Student: The target is the Mu-like prophage FluMu N-terminal domain-containing protein from Pseudomonas, and the binder is an antibody Fv.
Target sequence: MTKIRALRQFSHYHAGSFDQFEVRVVKDEYAEALIGMGLAEDVDADPILKPEPEPEPEPEPEPTTPVDLEKKGSKK
Starting heavy-chain and light-chain sequences, each numbered straight through from 1: VH: EVQLVESGGGLVQPGGSLRLSCAASGYSISRGLMHWVRQAPGKGLEWVGMIAPQRGTTRFNPNFKDRFTISADTSKNTAYLQMNSLRAEDTAVYYCATGSEDTIMFAYWGQGTLVTVSS VL: DIQMTQSPSSLSASVGDRVTITCKSSQSLYAIIFGEDVLAWYQQKPGKAPKLLIYWASSLQSGVPSRFSGSGSGTDFTLTISSLQPEDFATYYCQQLYNLPFTFGQGTKVEIK

In silico complex, binder last:
């Protein structure tokens, strides 16, 4: 079992749904696939040596309807 | 409408540096992944790397051996490709690309920006 | 790295022809968590960015004409154009997104006969 963090929202009828940055414990083979596809990262791997503190999500106009955007990924 | 626009290409001498920009509109880059892909003249496509802009997580094609870095400024809705120690074989059109909600494959591409590395 | 080999490298065809392009990967692209092959097809015209045609090996991208179809699984994939149109003369690429680094086939140029 591997603890992963999704890097974007994705859903597929077979895989189910992951919210962006959702942390989930999955089978090692699923983690390997998601990490290899660039969709997730291993939470327990080496720390990101220099992740810039991300600007807090913005004071920005609620840019989007939260549910649809999380479910649908990068939509206008 | 989702749009990606690259800029910053130009002529540079070997050993030089350039920073390319990918300005996005119609969606927030913080919710997705941004990829860089290049194409040498008359050649095929080569994936350069990617970033998850909200966390800053990056992944790279090992062919670039730490000469390139990828960053993003979510407040400007813009991703960047910093290219250092440029070589003649880095001459290419550089594209940014992103997936749609229904696919992780690259549904949206910019028009590309040309980088020429020549003496 | 997963090697992607397209065949043929180029072909000449007439409007109305049925065209098939193949793409072979050096390892299976089937992602069991998705139940899908992680393979895309793109069309590229000179001076333009690639355009996504097919995703998950066989799903047609929105706005792409139905004369385009993708098939295959595992390591062997095919892009088919059922009746070639004048606007289809372009270069076609497959891409795997099964594992980093994401690699493309070398391209297949479709030219007017």

Tutor: Every structure and every binding outcome we discuss is computed from models, not measured.

Student: Round 1 starts from that parent sequence. Assume heavy-chain Tyr27 to Gly and Ile104 to Phe are introduced together. Is binding to the target predicted to drop?

Tutor: No, it's predicted to stay about level, so the parent sequence is unchanged. Tyr27, in the first heavy-chain loop, has no steady target contact before or after. Ile104, in the third, packs against target Leu39; Phe104 reaches Phe10, Met37 and Leu39. The pose shifts, though, and light-chain Ile32 loses its backbone hydrogen bond to target His14. That loss may offset the extra greasy contact.

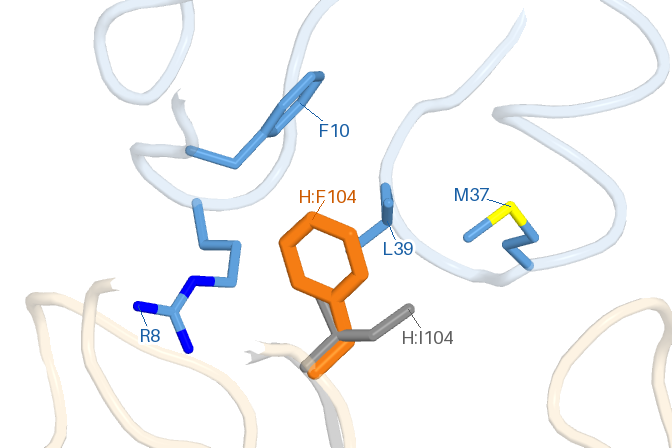
Heavy-chain Ile104 to Phe, with the old side chain gray, the new one orange and target residues Arg8, Phe10, Met37 and Leu39 blue. Throughout, dashed lines are the polar contacts of just the one model drawn; the text counts only contacts that most of the models share.

Student: Round 2 pairs light-chain Ile32 to Thr with Tyr98 to Trp. Should these changes be avoided?

Tutor: Not necessarily; the prediction is neutral, and the parent sequence stays. Ile32, in the first light-chain loop, gives up its backbone hydrogen bond to target His14, and Thr32 only grazes His14, Glu29 and Tyr30. At position 98, in the third loop, Tyr and Trp alike make just light contact with Ala33, Gly36 and Met37. A larger ring there seems to find little new surface.

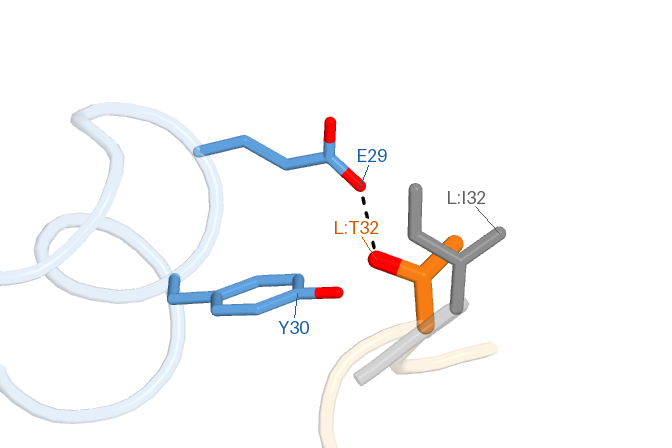
Light-chain Ile32 to Thr, near target residues Glu29 and Tyr30.

Student: In round 3, heavy-chain Tyr27 becomes Val and Pro53 becomes Glu. Would this variant bind the target better or worse than the parent sequence?

Tutor: Neither; the two are predicted to be about the same, and nothing is carried forward. Positions 27 and 53, in the first and second heavy-chain loops, lack steady target contacts with either residue, which fits the flat result. The pose does move: the backbone hydrogen bond to target Arg8 passes from heavy-chain Ser100 to Gly99, and Glu101 now packs on Gln9.

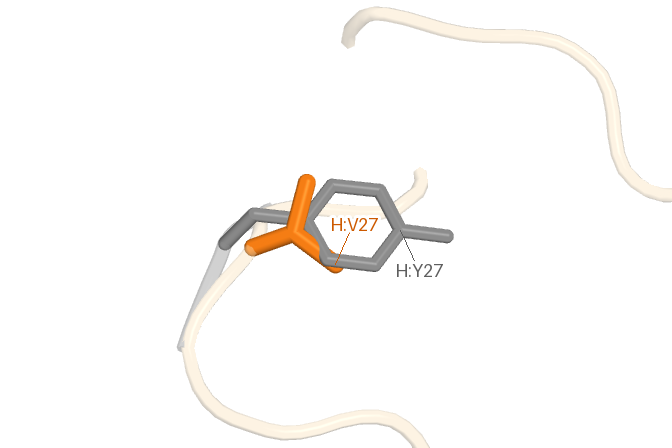
Heavy-chain Tyr27 to Val, with the old binder laid onto the new pose and no target residue close enough to be drawn.

Student: Round 4 has three changes: heavy-chain Arg31 to Ser, light-chain Leu97 to Glu and light-chain Phe102 to Met. Is this set expected to increase affinity for the target?

Tutor: No; no real change is predicted, and the parent sequence remains. Heavy-chain residue 31 bonds to target Gln20 through its backbone, so Ser31 can keep that contact. Light-chain residue 97 only skims Met37 either way. Phe102 packs on Met37 and Met102 doesn't, but neighbouring Leu100 picks up Met37 and Gly38, which may compensate.

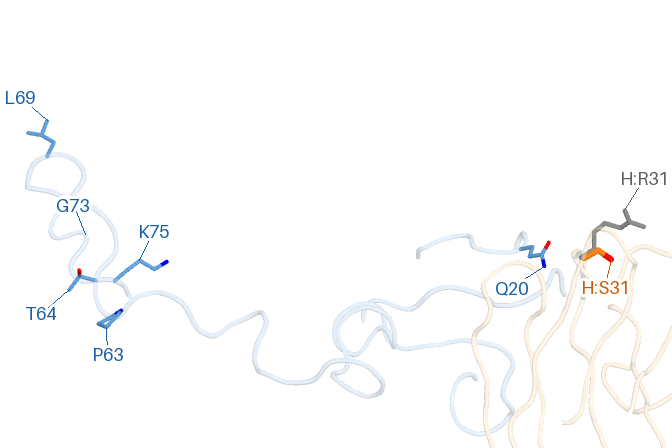
Heavy-chain Arg31 to Ser, with target residues including Gln20, Pro63, Thr64 and Leu69.

Student: For round 5, suppose the parent sequence acquires heavy-chain Gly26 to Tyr and Leu33 to Ser. Which direction would binding move?

Tutor: Downward, and by a large margin, according to the prediction. The parent sequence stands. Leu33, in the first heavy-chain loop, packs on target Leu7 and Arg8, while Gly26 has no steady contact. The variant's modelled placement is too uncertain to read new contacts from. Small, polar Ser probably can't replace Leu's greasy contact, but Tyr26 might also contribute.

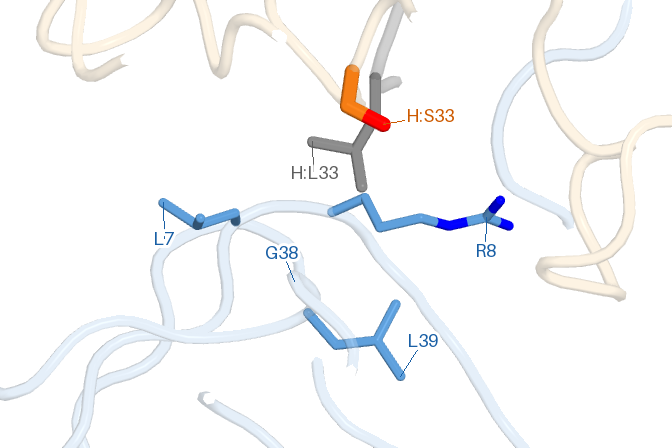
Heavy-chain Leu33 to Ser, laid onto the earlier design's pose, near target residues Leu7, Arg8, Gly38 and Leu39.

Student: Round 6 combines heavy-chain Thr103 to Leu with light-chain Phe34 to Met and Leu100 to Ala. Is binding predicted to drop?

Tutor: Yes, it's predicted to drop, so none of the three is kept. Light-chain Phe34, in the first loop, packs on target Phe10, His12, Leu34, Met37 and Leu39; Met34 holds only His12 and Met37. Ala100 keeps its backbone pairing with Gly36 but loses the packing there. Leu103 gains a backbone hydrogen bond to Arg8. The likeliest reason is the lost aromatic bulk at 34, though the round can't separate the changes.

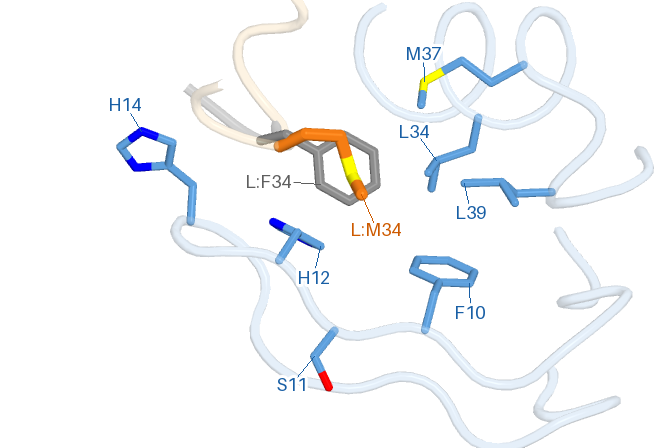
Light-chain Phe34 to Met, with target residues including Phe10, His12, Leu34, Met37 and Leu39.

Student: Should heavy-chain Thr57 to Arg with light-chain Tyr98 to Pro, the round 7 pair, be avoided?

Tutor: Yes, the pair is predicted to weaken binding, and the parent sequence holds. Thr57, in the second heavy-chain loop, packs on target Leu7 and hydrogen-bonds to Glu41. Arg57 forms a salt bridge with Glu41 but loses Leu7 and sits near Arg5, a like charge that may cancel some of the benefit. Pro98 touches the target as lightly as Tyr98 does.

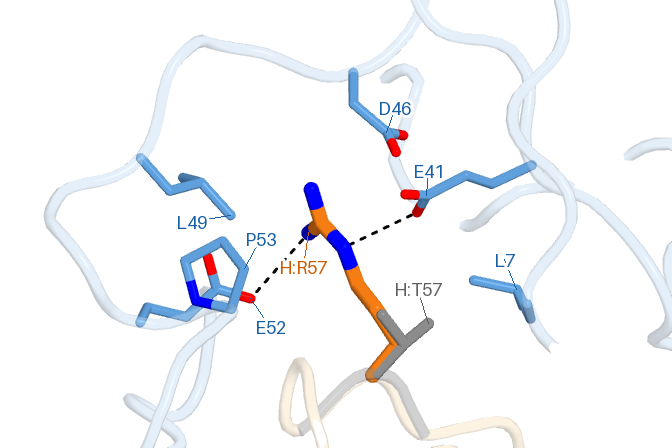
Heavy-chain Thr57 to Arg, with the old binder laid onto the new pose and target residues including Leu7 and Glu41.

Student: Round 8 changes heavy-chain Glu101 to Tyr and light-chain Phe34 to Tyr. Would that variant bind better or worse than the parent sequence?

Tutor: Far worse, by prediction, so the parent sequence is retained. Glu101, in the third heavy-chain loop, merely brushes target Arg8, whereas light-chain Phe34 fills the greasy patch described in round 6. No dependable pose emerges for the variant. Tyr34 would bring a polar hydroxyl to that patch, a plausible cost, but Tyr101 can't be ruled out.

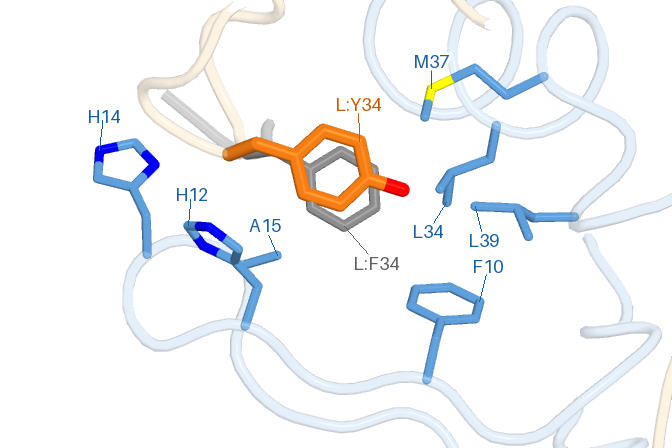
Light-chain Phe34 to Tyr, laid onto the earlier design's pose, with target residues including Phe10, His12, Leu34 and Met37.

Student: In round 9, heavy-chain Gly32 becomes Glu and Pro53 becomes Lys. Is an increase in affinity expected?

Tutor: No; a decrease is expected, and the parent sequence carries on. Gly32 lightly touches target Leu7, Arg8 and Gln20. Glu32 forms a salt bridge with Arg8, yet the prediction still falls. Residue 53 has no steady contact in either form, and light-chain Ile32 loses its backbone hydrogen bond to His14. The contacts don't fully explain the drop, but a new salt bridge clearly isn't enough by itself.

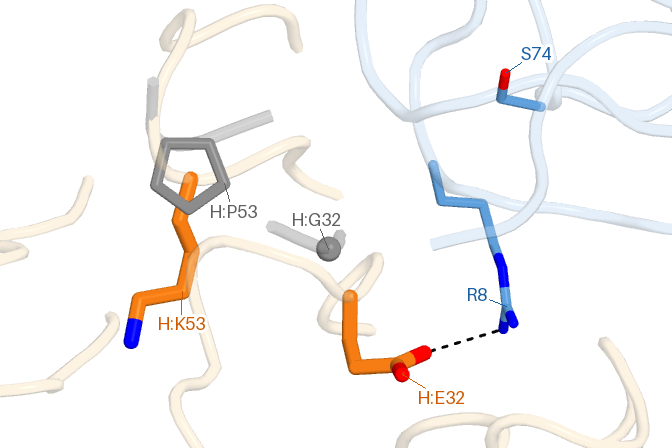
Heavy-chain Gly32 to Glu and Pro53 to Lys, near target residues Arg8 and Ser74.

Student: Round 10: the parent sequence acquires heavy-chain Thr57 to Ser and light-chain Ile33 to Arg. Which way would binding go?

Tutor: Sharply downward, the model predicts, leaving the parent sequence in place. Light-chain Ile33, in the first loop, packs on target Tyr30 and Leu34; heavy-chain Thr57 contacts Leu7 and Glu41. The variant has no trustworthy pose. Putting a charged Arg against Tyr30 and Leu34 is the probable problem, although Ser57 changes at the same time.

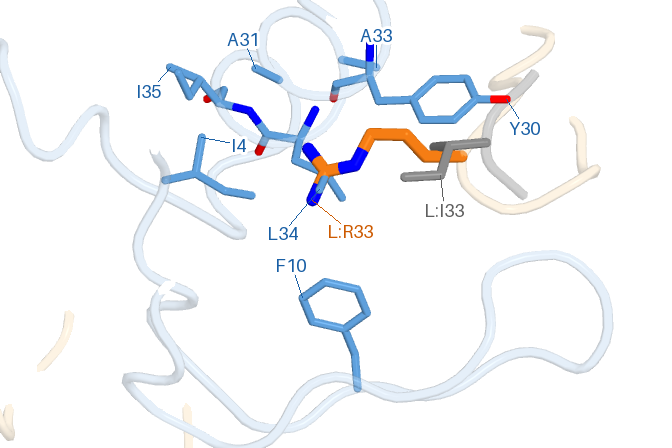
Light-chain Ile33 to Arg, laid onto the earlier design's pose, with target residues including Tyr30, Leu34 and Ile35.

Student: Assume heavy-chain Thr57 to Ile and Ser100 to Asp are introduced in round 11. Is binding predicted to drop?

Tutor: No, it's predicted to rise, and both changes enter the parent sequence. Ile57 keeps the packing on target Leu7 but gives up the hydrogen bond to Glu41. Asp100 only brushes Arg8, and Gly99 takes over the backbone hydrogen bond there. Glu101 gains packing on Gln9 and a backbone pairing with Ser11. Greasy Ile may suit Leu7, but the pair's effects aren't separated.

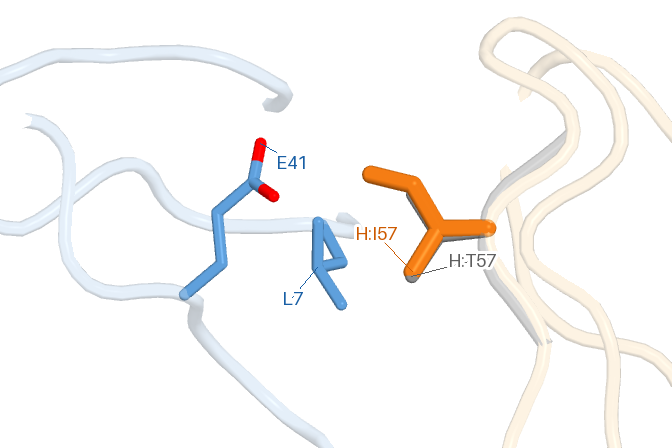
Heavy-chain Thr57 to Ile, with the old binder laid onto the new pose, near target residues Leu7 and Glu41.

Student: From that new parent sequence, round 12 takes heavy-chain Arg55 to Lys and Ile104 to Val. Should they be avoided?

Tutor: Not necessarily; binding is predicted to hold about level, so the parent sequence doesn't change. Arg55, in the second heavy-chain loop, packs on target Arg5 and Phe21, and Lys55 keeps Phe21. Ile104 touches Phe10 and Leu39, and Val104 keeps Leu39. Both swaps preserve the general character of the side chain, which may be why little is lost.

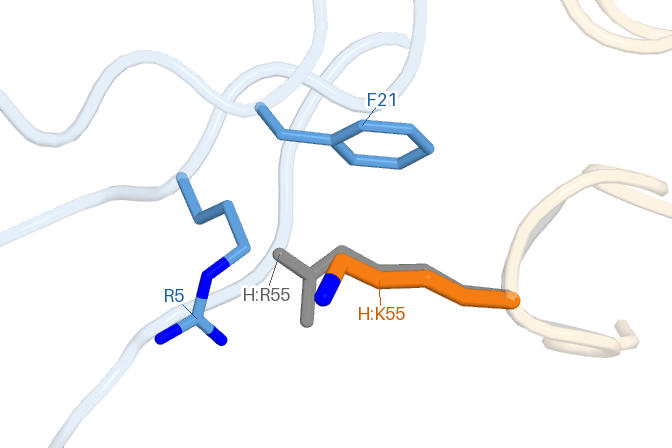
Heavy-chain Arg55 to Lys, with the old binder laid onto the new pose, near target residues Arg5 and Phe21.

Student: Round 13 brings heavy-chain Leu33 to Phe and light-chain Phe34 to Ser. Better or worse than the parent sequence?

Tutor: Much worse, on the model's prediction, and neither change is adopted. Leu33 still packs on target Leu7 and Arg8. Light-chain Phe34 now covers Phe10, His12, Ala15, Leu34, Met37 and Leu39. The variant's pose is unreliable. Ser34 is too small and polar to fill that patch, a likely cause, with Phe33's share unknown.

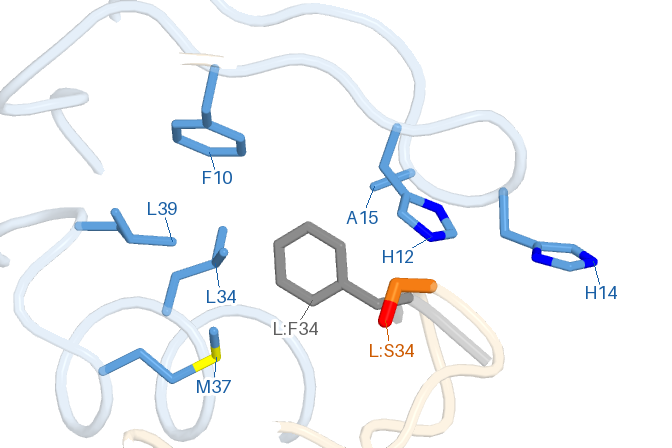
Light-chain Phe34 to Ser, laid onto the earlier design's pose, with target residues including Phe10, His12, Ala15 and Met37.

Student: Round 14 joins heavy-chain Tyr27 to Asp with light-chain Ile32 to Val and Phe34 to Tyr. Is higher affinity expected?

Tutor: No; a large decrease is predicted, and the parent sequence survives. Here the pose is readable: Tyr34 keeps target His12, Met37 and Leu39 but loses Phe10, Ala15 and Leu34. Val32 packs on Tyr30 just as Ile32 does, and Asp27 loses only a faint touch on Arg8. The shrunken contact at 34 is the clearest suspect, not a proven one.

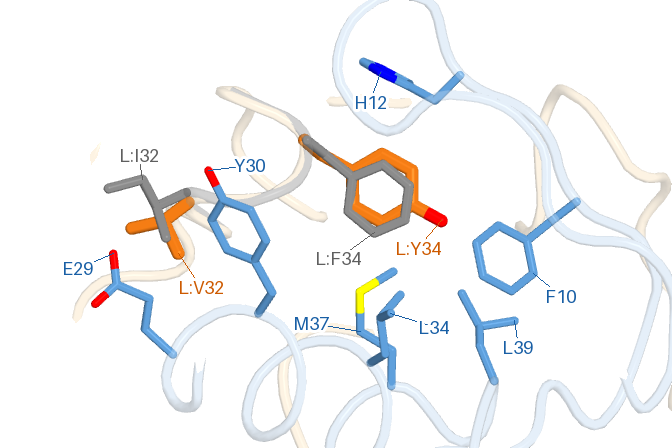
Light-chain Phe34 to Tyr and Ile32 to Val, with the old binder laid onto the new pose and target residues including Phe10, His12, Tyr30 and Met37.

Student: In round 15, the parent sequence acquires heavy-chain Leu33 to Trp and Arg55 to Met. Where would binding move?

Tutor: Steeply downward, as predicted, so the parent sequence is kept. Trp33 trades target Leu7 for Gly38 and Leu39 while holding Arg8, and heavy-chain Met50 loses its packing on Gly38. Met55 still covers Arg5 and Phe21, but without Arg's charge. Trp's bulk may be displacing its neighbour, though Met55 could also matter.

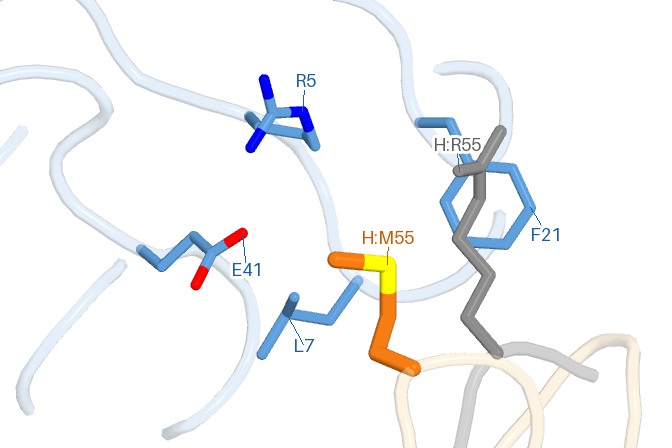
Heavy-chain Arg55 to Met, near target residues Arg5, Leu7, Phe21 and Glu41.

Student: Assume round 16 introduces heavy-chain Gln54 to Glu and light-chain Leu97 to Asn. Is binding predicted to drop?

Tutor: No, it's predicted to improve, and both changes join the parent sequence. Glu54, in the second heavy-chain loop, packs on target Phe21 as Gln54 does. Asn97 touches Met37 as faintly as Leu97. The only other listed difference is that heavy-chain Arg55 no longer packs on Arg5. These contacts don't explain the gain.

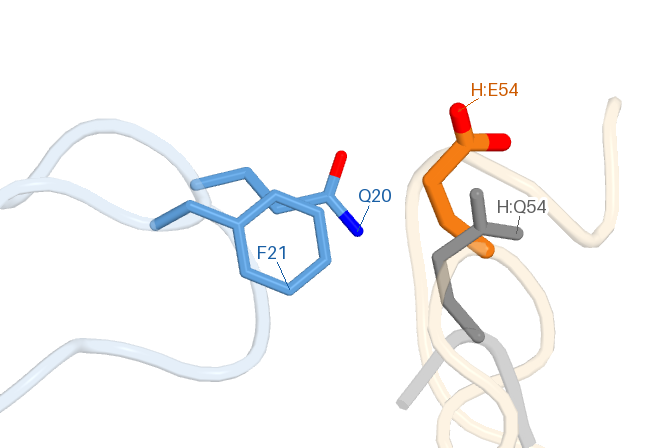
Heavy-chain Gln54 to Glu, near target residues Gln20 and Phe21.

Student: Round 17 makes three light-chain changes to this updated parent sequence: Ile32 to Ser, Gly35 to Glu and Leu100 to Gln. Should they be avoided?

Tutor: No, together they're predicted to strengthen binding, and all three are kept. Ser32 swaps packing on target Tyr30 for a hydrogen bond to Glu29. Glu35 packs on His14, which Gly35 only grazes. Gln100 keeps the backbone pairing with Gly36, and its side chain adds hydrogen bonds to the backbone of Ile35 and Gly36. Heavy-chain Arg55 also regains its salt bridge with Glu41, while Leu33 and Ile57 lose Leu7. The added polar contacts probably outweigh that loss, with credit shared.

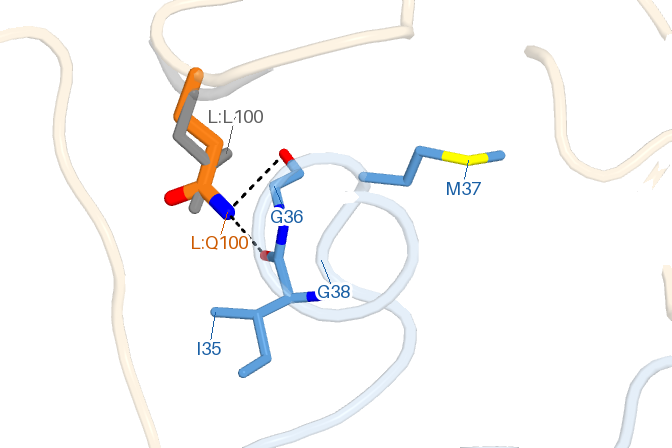
Light-chain Leu100 to Gln, near target residues Ile35, Gly36, Met37 and Gly38.

Student: Which sequence finishes as the overall best?

Tutor: The one from round 17, predicted to bind far better than the starting design.
Final heavy-chain and light-chain sequences: VH: EVQLVESGGGLVQPGGSLRLSCAASGYSISRGLMHWVRQAPGKGLEWVGMIAPERGITRFNPNFKDRFTISADTSKNTAYLQMNSLRAEDTAVYYCATGDEDTIMFAYWGQGTLVTVSS VL: DIQMTQSPSSLSASVGDRVTITCKSSQSLYASIFEEDVLAWYQQKPGKAPKLLIYWASSLQSGVPSRFSGSGSGTDFTLTISSLQPEDFATYYCQQNYNQPFTFGQGTKVEIK

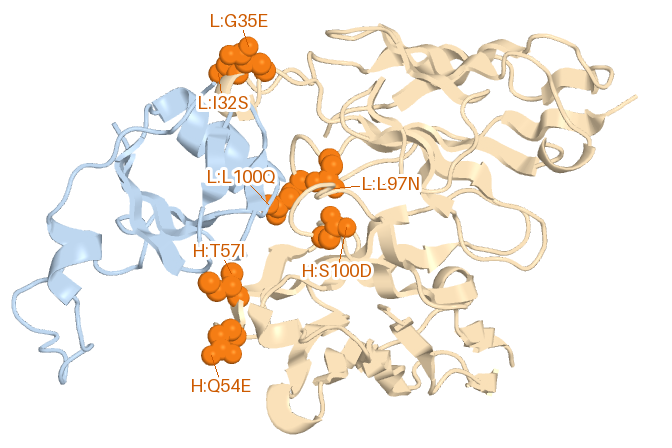
The whole final complex, with the target pale blue, the binder pale orange and the side chains that differ from the start as orange spheres.

Student: So what does this target want from a binder?

Tutor: The predictions favor a greasy centre with polar contacts around it. Keep light-chain Phe34 aromatic and free of a hydroxyl: Met, Tyr and Ser all appear in weakened variants, though never alone. Keep Ile33 beside it greasy, since the one Arg trial fares badly. Keep heavy-chain Leu33, because Ser, Phe and Trp all accompany large drops, again with partners. At heavy-chain 57, Ile is favored over Arg or Ser, while 104 tolerates Ile, Val or Phe.

Around that centre, heavy-chain Arg55 can reach target Glu41 and Phe21; Lys looks tolerable, while Met is doubtful. Light-chain Ser32 and Gln100 offer hydrogen bonds to the target's helical stretch, and heavy-chain Glu101 bonds with Gln9 and Ser11. Avoid polar or shrunken side chains in the greasy centre, and don't count on a new salt bridge alone: Arg57 and Glu32 each form one in variants predicted to be weaker.